User: The target is bacterial small ribosomal subunit protein bS20: MINKSAEKRERQNSVRRMRNRAAKSTMRTAIKKFDAAIVAGDKDAAASAMDLSFKLLDSTASKGIIHSNTASRKKARLHARFNKLNKEQTAVQA

The starting minibinder is: SEKEKKKIRKIIKKLKRTIRKLLKAAKKLVRIAVNNDNLSKKESDRILRKIRKLGKARRKAERKLIKANKKLRQ

Here is the predicted structure of the unmutated complex.
Amino acid sequence: MINKSAEKRERQNSVRRMRNRAAKSTMRTAIKKFDAAIVAGDKDAAASAMDLSFKLLDSTASKGIIHSNTASRKKARLHARFNKLNKEQTAVQA
Amino acid sequence: SEKEKKKIRKIIKKLKRTIRKLLKAAKKLVRIAVNNDNLSKKESDRILRKIRKLGKARRKAERKLIKANKKLRQ
């Protein structure tokens, strides 16, 4: 005899796992775009990618998919890299 | 001496042109790599390696530019 409540819970768990993987993938893609923009020295693309990454990090943490401390650390790292790029380009212009 | 400063200014001008060219090339590749969802992993990795190479060359030229500007102040 199959337990219908257990089958429903497993189906719901499977959907949740797929949704969580999709959210993490979207978040990682945004961070990858930021990393590429930083390496290329493209401040405008980096700023746009950082804004999107912040929104996705916050959203993903709000859903419990990642811990809020993880989101905070990643945001701090992105911001530090962006500030370093701006500082380096200002020194070049001087 | 004014003769040495003139040489340094020529170097600075060339370095600024090189930096602009490298930035322009890298920006084009960034837009291709991150906006084109149809790229294979192999194609994407190839473009990212080229972006890194251009970025390394640009940073090297930027370091030289900073040194040249410092010498101009002396």
């Amino acid at each position: 005899m199959i337990n219908k409540s257990a089958e429903k819970r497993e189906r719901q768990n499977s959907v949740r796992r797929m949704r969580n993987r999709a959210a993490k993938s979207t978040m990682r893609t945004a961070i990858k775009k930021f990393d590429a923009a930083i390496v290329a020295g493209d401040k405008d693309a980096a700023a746009s990618a950082m804004d999107l990454s912040f929104k996705l990090l916050d959203s993903t943490a709000s859903k419990g998919i990642i811990h809020s401390n993880t989101a905070s650390r990643k945001k701090a790292r992105l911001h530090a890299r962006f500030n370093k790029l701006n500082k380096e380009q200002t020194a070049v212009q001087a | 001496s004014e003769k040495e400063k003139k040489k340094i200014r020529k170097i600075i001008k060339k370095l600024k042109r090189t930096i602009r060219k490298l930035l322009k090339a890298a920006k084009k590749l960034v837009r291709i790599a991150v906006n084109n969802d149809n790229l294979s992993k192999k194609e994407s990795d190839r473009i990212l390696r080229k972006i890194r190479k251009l970025g390394k060359a640009r940073r090297k030229a930027e370091r030289k530019l900073i040194k040249a500007n410092k010498k101009l102040r002396q």

Advisor: Every structure and binding outcome here is a computed prediction, with no measurement behind it.

User: I need a binder at least as good as the starting design. Does the E62N variant clear that bar?

Advisor: No, it is predicted to fall short. E62, on the binder's second helix, rests against target V92. With the shorter asparagine, the binder has no reliable placement, so losing that contact is only a possible cause. The starting design remains the incumbent, the best so far.

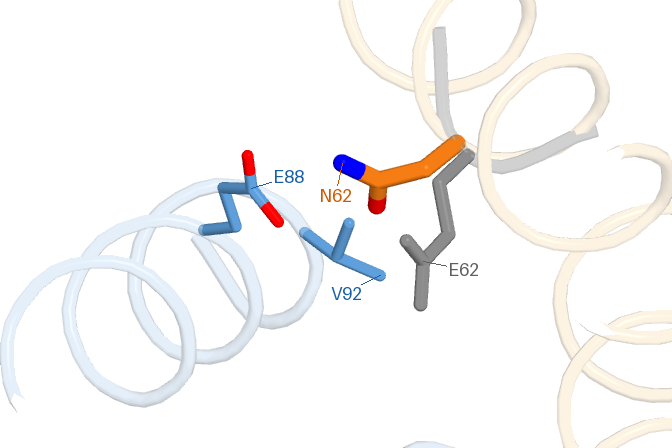
E62N overlaid on the earlier pose near target E88 and V92, with the old side chain gray, the new one orange and target residues blue. In every panel, a dashed line is a polar contact in that particular model; the text follows the consensus of the predictions, so the two can differ.

User: Is the V34N variant a stronger or weaker binder than the incumbent?

Advisor: Stronger, as modelled, and it becomes the incumbent. On the binder's first helix, V34 packs against target K33, whereas N34 only grazes it, and binder V30 loses its packing on target A37. A polar amide may suit the lysine's surroundings, but the contacts do not explain the gain.

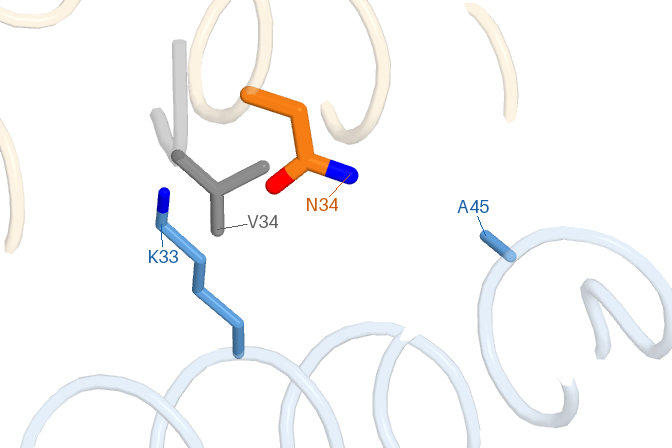
V34N beside target K33 and A45.

User: Would K16R, A26G and D37S together make binding worse or better?

Advisor: Better, by prediction, and all three carry forward. In the first helix, K16 has no lasting contact, while R16 hydrogen-bonds to the backbone of target V92 and A94. Glycine lightens the contact with target A40, and the loop mutation D37S removes a faint touch on target K33. Arginine's multiple hydrogen-bond donors plausibly help, though its contribution is not isolated.

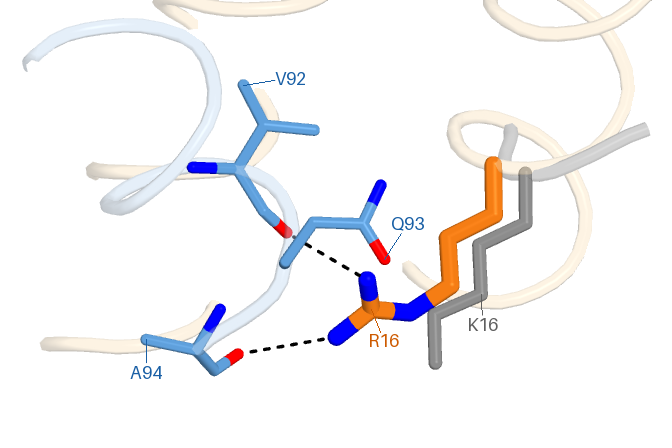
K16R with target V92, Q93 and A94.

User: Does a variant with L23W, G26W and K27E at least match the incumbent?

Advisor: No, its predicted binding falls far short. These first-helix positions leave target G41, A40 and D42, and the binder sits differently. W23 now meets target T29 and K33, W26 meets target T26, T29, A30 and L52, and E27 also meets L52. The original site may lack room for two tryptophans.

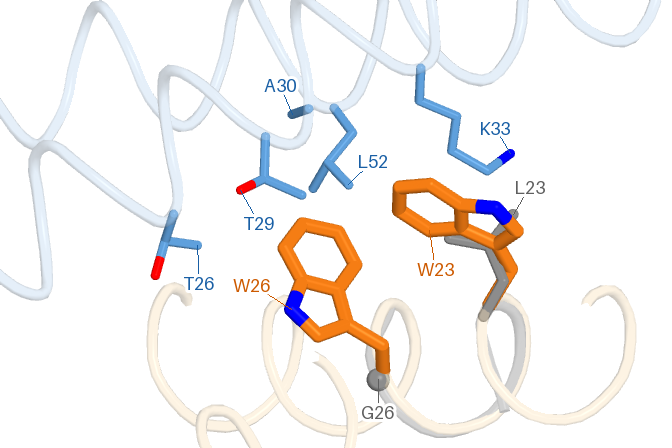
G26W and L23W near target T26, T29, A30, K33 and L52, with the old binder overlaid on the new pose.

User: Is the K6R variant stronger or weaker than the incumbent?

Advisor: Neither, it is predicted to be about on par. This early first-helix position makes no sustained target contact with either positive side chain, so the incumbent keeps K6.

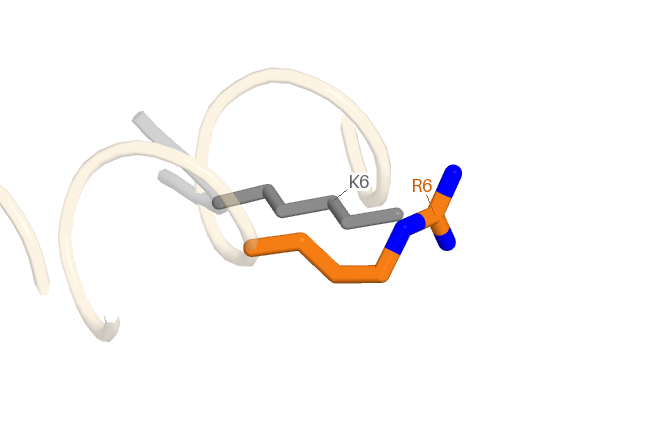
K6R, with no target residue close enough to draw.

User: Would E62N make the present incumbent worse or better at binding?

Advisor: Worse, in the prediction. Binder E62 lies against target V92, while N62 holds no steady contact. Glutamate's extra methylene may supply packing that asparagine cannot.

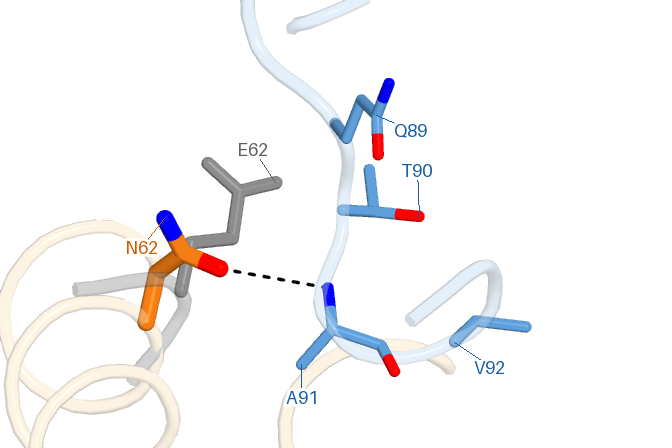
E62N near target Q89, T90, A91 and V92.

User: I need to equal the incumbent or beat it. Do G26I, R31H and D45E together manage that?

Advisor: No, the variant is computed to be far worse. In the incumbent, G26 brushes target A40, R31 has no steady partner, and second-helix D45 brushes target K32. The variant cannot be placed confidently. Isoleucine might crowd A40, but any of the three mutations could contribute.

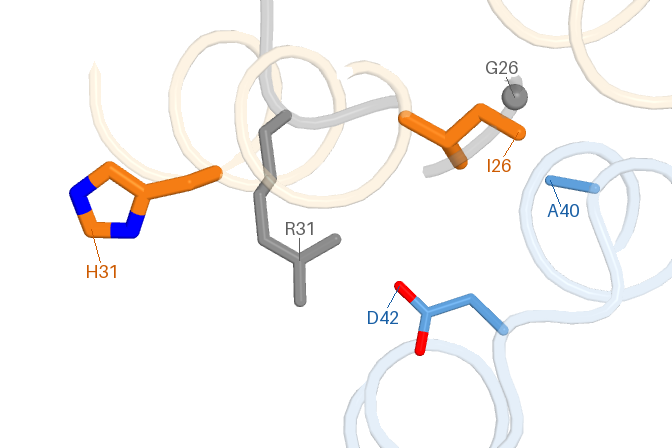
G26I and R31H with target A40 and D42.

User: Is the V30A variant a stronger or weaker binder?

Advisor: Much weaker, as predicted. From the first helix, V30 lightly touches target A36, A37, A40, D42 and A45, and with alanine no dependable pose emerges. Valine probably fills a shallow, alanine-rich hollow that one methyl group cannot, so light contacts may matter collectively.

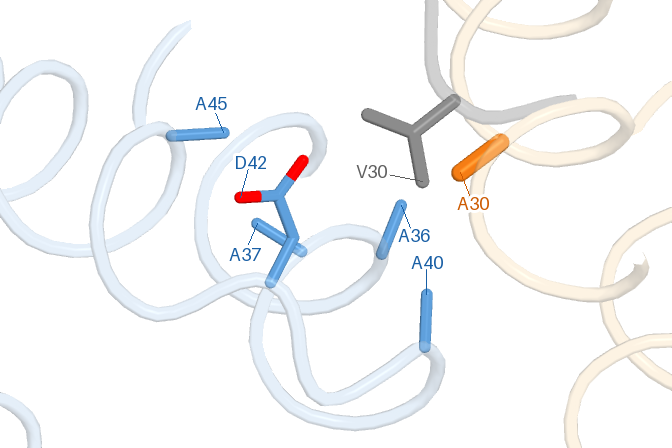
V30A among target A36, A37, A40, D42 and A45.

User: Hypothetically, would L48Y make binding worse or better?

Advisor: Neither, according to the prediction. On the second helix, L48 skims target K32 and A36, and the larger tyrosine packs against both. The added contact brings no clear benefit, so L48 stays.

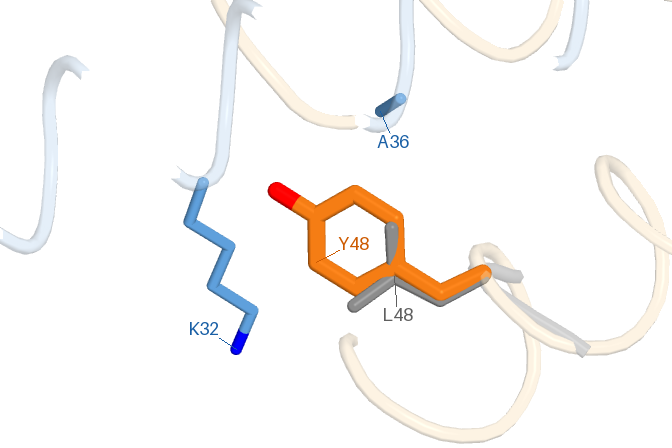
L48Y beside target K32 and A36.

User: Does combining K27N, R31K and L48Y meet the incumbent's standard?

Advisor: No, it is predicted to miss by a wide margin. Binder position 27 still lies against target D42, position 31 still lacks a steady partner, and Y48 presses on target A36 where leucine skims K32 and A36. Losing K27's positive charge beside the acidic D42 could be costly, although the contacts do not settle it.

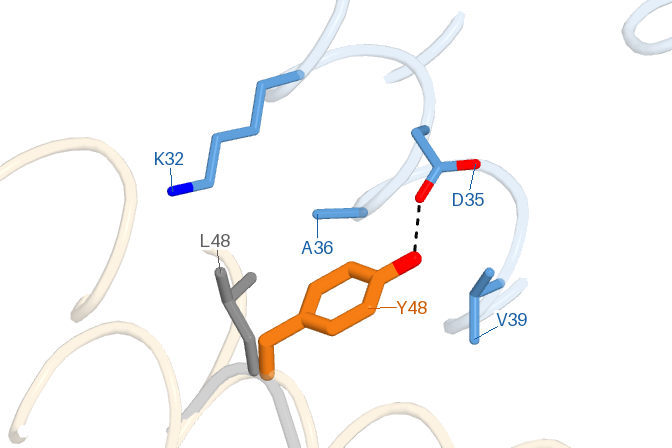
L48Y with target K32, D35, A36 and V39.

User: Is a variant with G26N, N34Q and R58M stronger or weaker?

Advisor: Far weaker, as computed. The incumbent's G26 grazes target A40, its N34 now rests on target K33, and its second-helix R58 hydrogen-bonds to the backbone of target V39. The variant's placement is uncertain, and with three contact sites altered, no single mutation can be blamed.

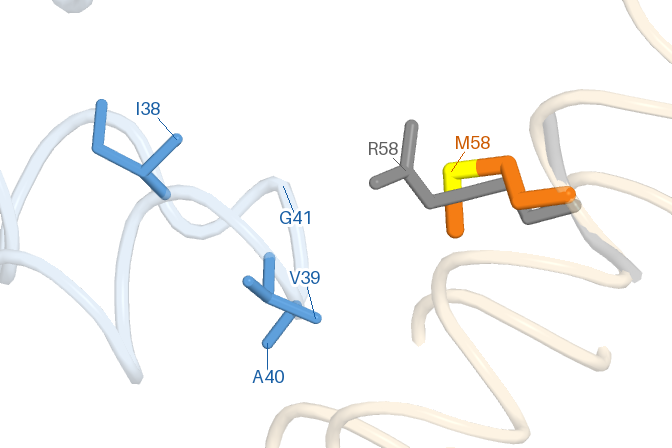
R58M overlaid on the earlier pose near target I38, V39, A40 and G41.

User: Would A33L make this binder worse or better?

Advisor: Better, by prediction, and the incumbent takes on L33. Binder A33, late in the first helix, has no regular contact, whereas leucine just reaches target K33 and A36. The longer nonpolar side chain may cover a little more of the alanine and the lysine's hydrocarbon stem.

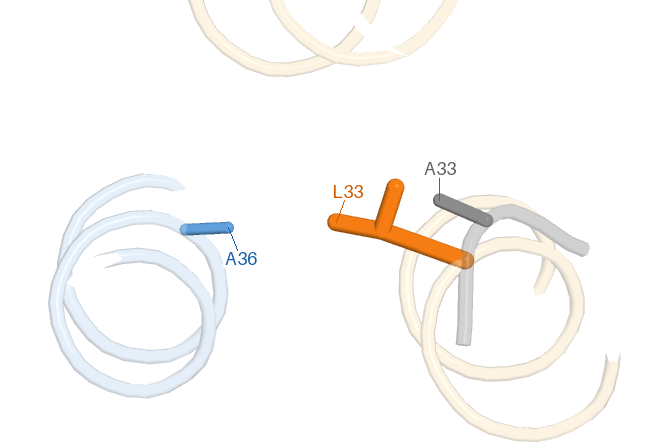
A33L next to target A36.

User: Is the G26A variant at least as good as this incumbent?

Advisor: No, its modelled binding falls short. Restoring alanine turns a slight touch on target A40 into fuller packing. More contact need not help: glycine may let the binder's first helix settle closer to the target.

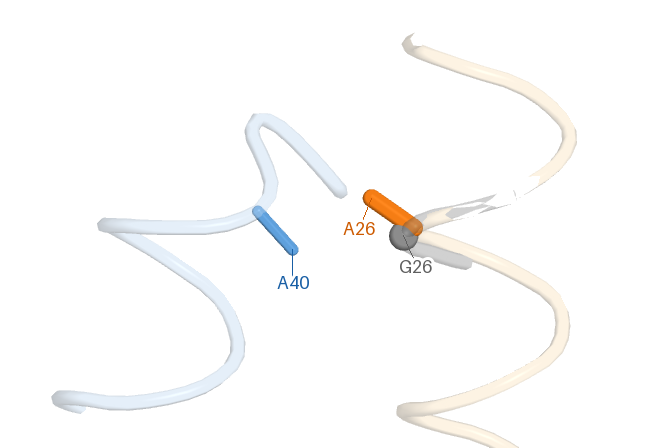
G26A next to target A40.

User: Is a variant with R20K, R58L and E62A stronger or weaker?

Advisor: Stronger, as predicted, and it becomes the incumbent. First-helix position 20 has no steady contact either way. L58 gives up arginine's backbone bond to target V39 and lightly touches target V39, A40 and G41, while binder position 62 moves from target V92 to E88.

Elsewhere, binder R59 gains a hydrogen bond to the backbone of target I38 and binder I19 gains packing on target V92, while binder R52 loosens from target V39. The benefit may come from this wider readjustment, and no single mutation can take credit.

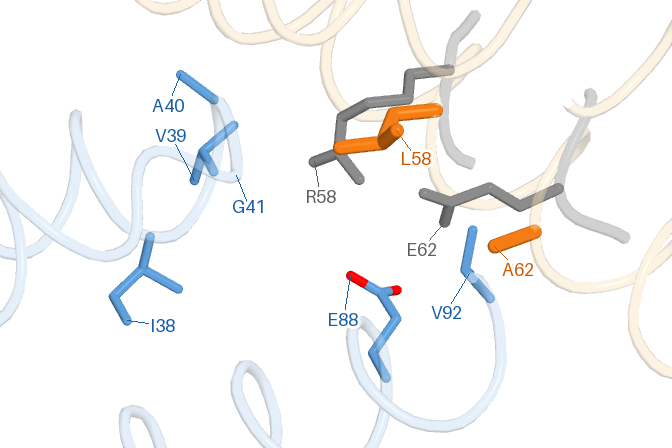
R58L and E62A with target I38, V39, A40, G41, E88 and V92.

User: Would N34E make binding worse or better?

Advisor: Much worse, in the prediction. Binder N34 lies against target K33, and with glutamate there is no trustworthy pose. A nearby lysine does not guarantee a useful salt bridge, and this spot may tolerate a negative charge poorly.

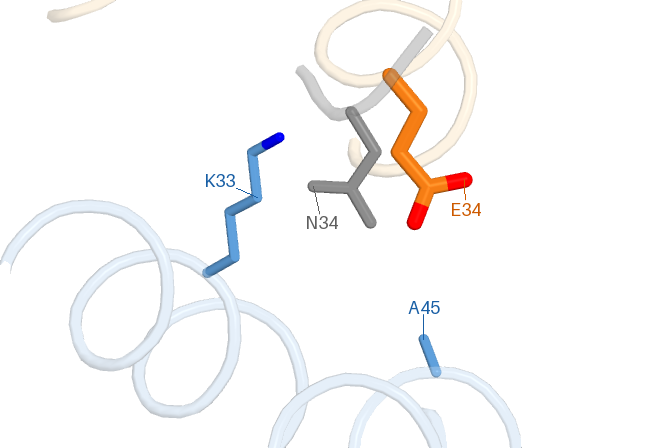
N34E overlaid on the earlier pose near target K33 and A45.

User: Do L23S, G26A and R52F together clear the incumbent's bar?

Advisor: No, the variant is predicted to land far below it. L23's packing on target G41 gives way to serine's faint touch on target A40, against which A26 also packs. Second-helix R52 only grazes target V39, whereas F52 covers target K32, D35, A36 and V39.

The pose shifts. Binder V30 and L48 gain packing and R31 forms a salt bridge with target D42, but binder R16 loses its bonds to target V92 and A94, and I19 leaves V92. The new contacts apparently fail to compensate for releasing the target's C-terminal end.

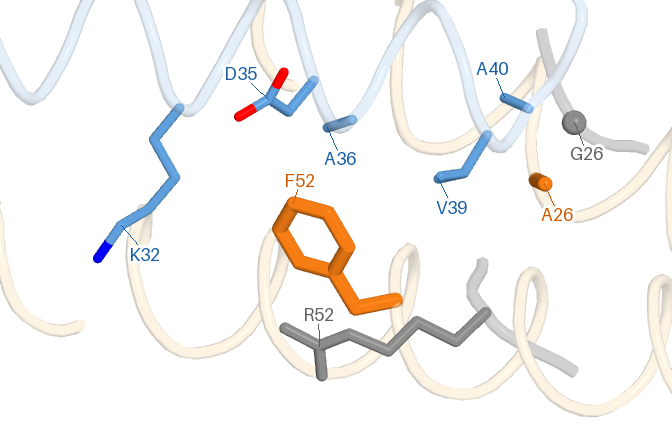
R52F and G26A with target K32, D35, A36, V39 and A40.

User: Is the N34D variant stronger or weaker than the incumbent?

Advisor: Far weaker, as modelled. Binder N34's contact with target K33 gives way to an uncertain placement. Aspartate is nearly the size of asparagine, so this result, together with N34E, points to charge or the lost amide more than to length.

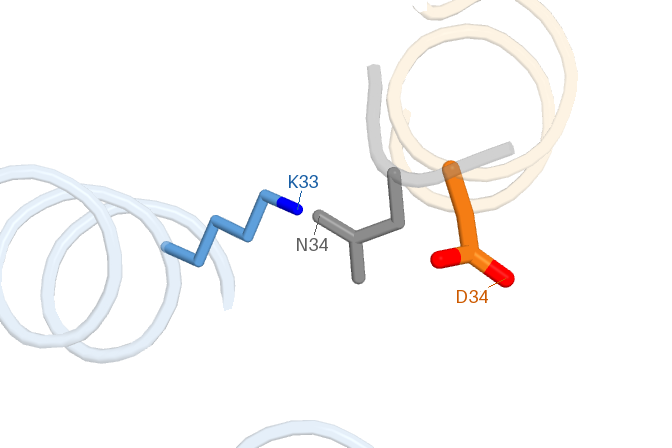
N34D overlaid on the earlier pose near target K33.

User: Would R16I, V30A and A62E together make binding worse or better?

Advisor: Far worse, by prediction. In the incumbent, R16 bonds to the backbone of target V92 and A94, V30 skims the patch around target A37, and A62 rests on target E88. The variant has no convincing pose. Isoleucine's side chain cannot donate hydrogen bonds, and V30A alone is damaging in an earlier incumbent, but each mutation's share here is unknown.

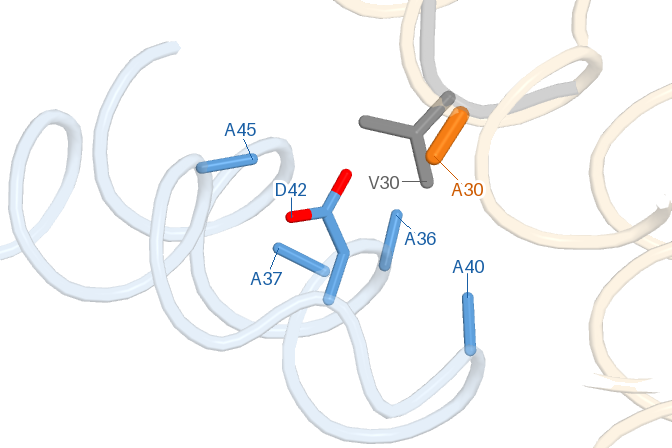
V30A overlaid on the earlier pose among target A36, A37, A40, D42 and A45.

User: Which design is best overall?

Advisor: The incumbent carrying K16R, R20K, A26G, A33L, V34N, D37S, R58L and E62A. It is predicted to bind far better than the starting design, with a confidently modelled interface.

Its sequence is: SEKEKKKIRKIIKKLRRTIKKLLKAGKKLVRILNNNSNLSKKESDRILRKIRKLGKALRKAARKLIKANKKLRQ

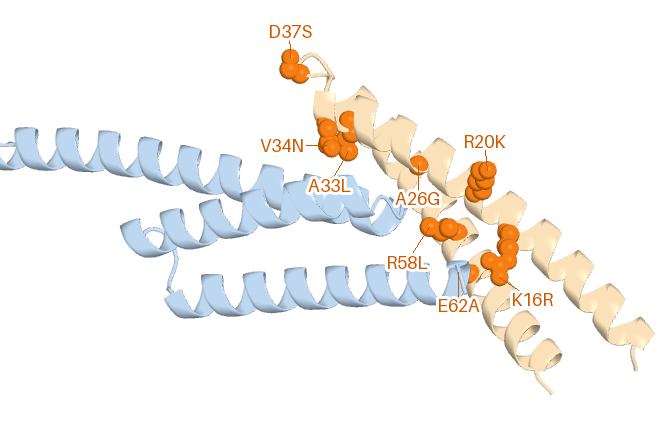
The whole final complex, with the target pale blue, the binder pale orange and side chains that differ from the start as orange spheres.

User: What does this target want from a binder?

Advisor: The predictions favor holding two target regions at once, K33 to D42 and E88 to A94. At the first, the binder's nonpolar L23 meets target G41, and its I51 meets target A36, V39 and A40. Its positive K27 lies against target D42, and its neutral N34 against target K33.

At the second, binder R16 hydrogen-bonds to the backbone, while the binder's nonpolar I19 and L65 cover target V92, its I66 meets target A91, and its small A62 meets target E88. Binder R59 links both regions, bonding to the backbone of target I38 and V39 and forming a salt bridge with E88.

Single mutations give the firmest guidance: the predictions favor glycine at binder position 26, valine at 30, leucine at 33 and asparagine at 34. They disfavor alanine at 26 or 30, an acidic residue at 34 and asparagine at 62. Combined mutations suggest, less certainly, avoiding bulky residues at 26 and keeping R16, L23 and K27.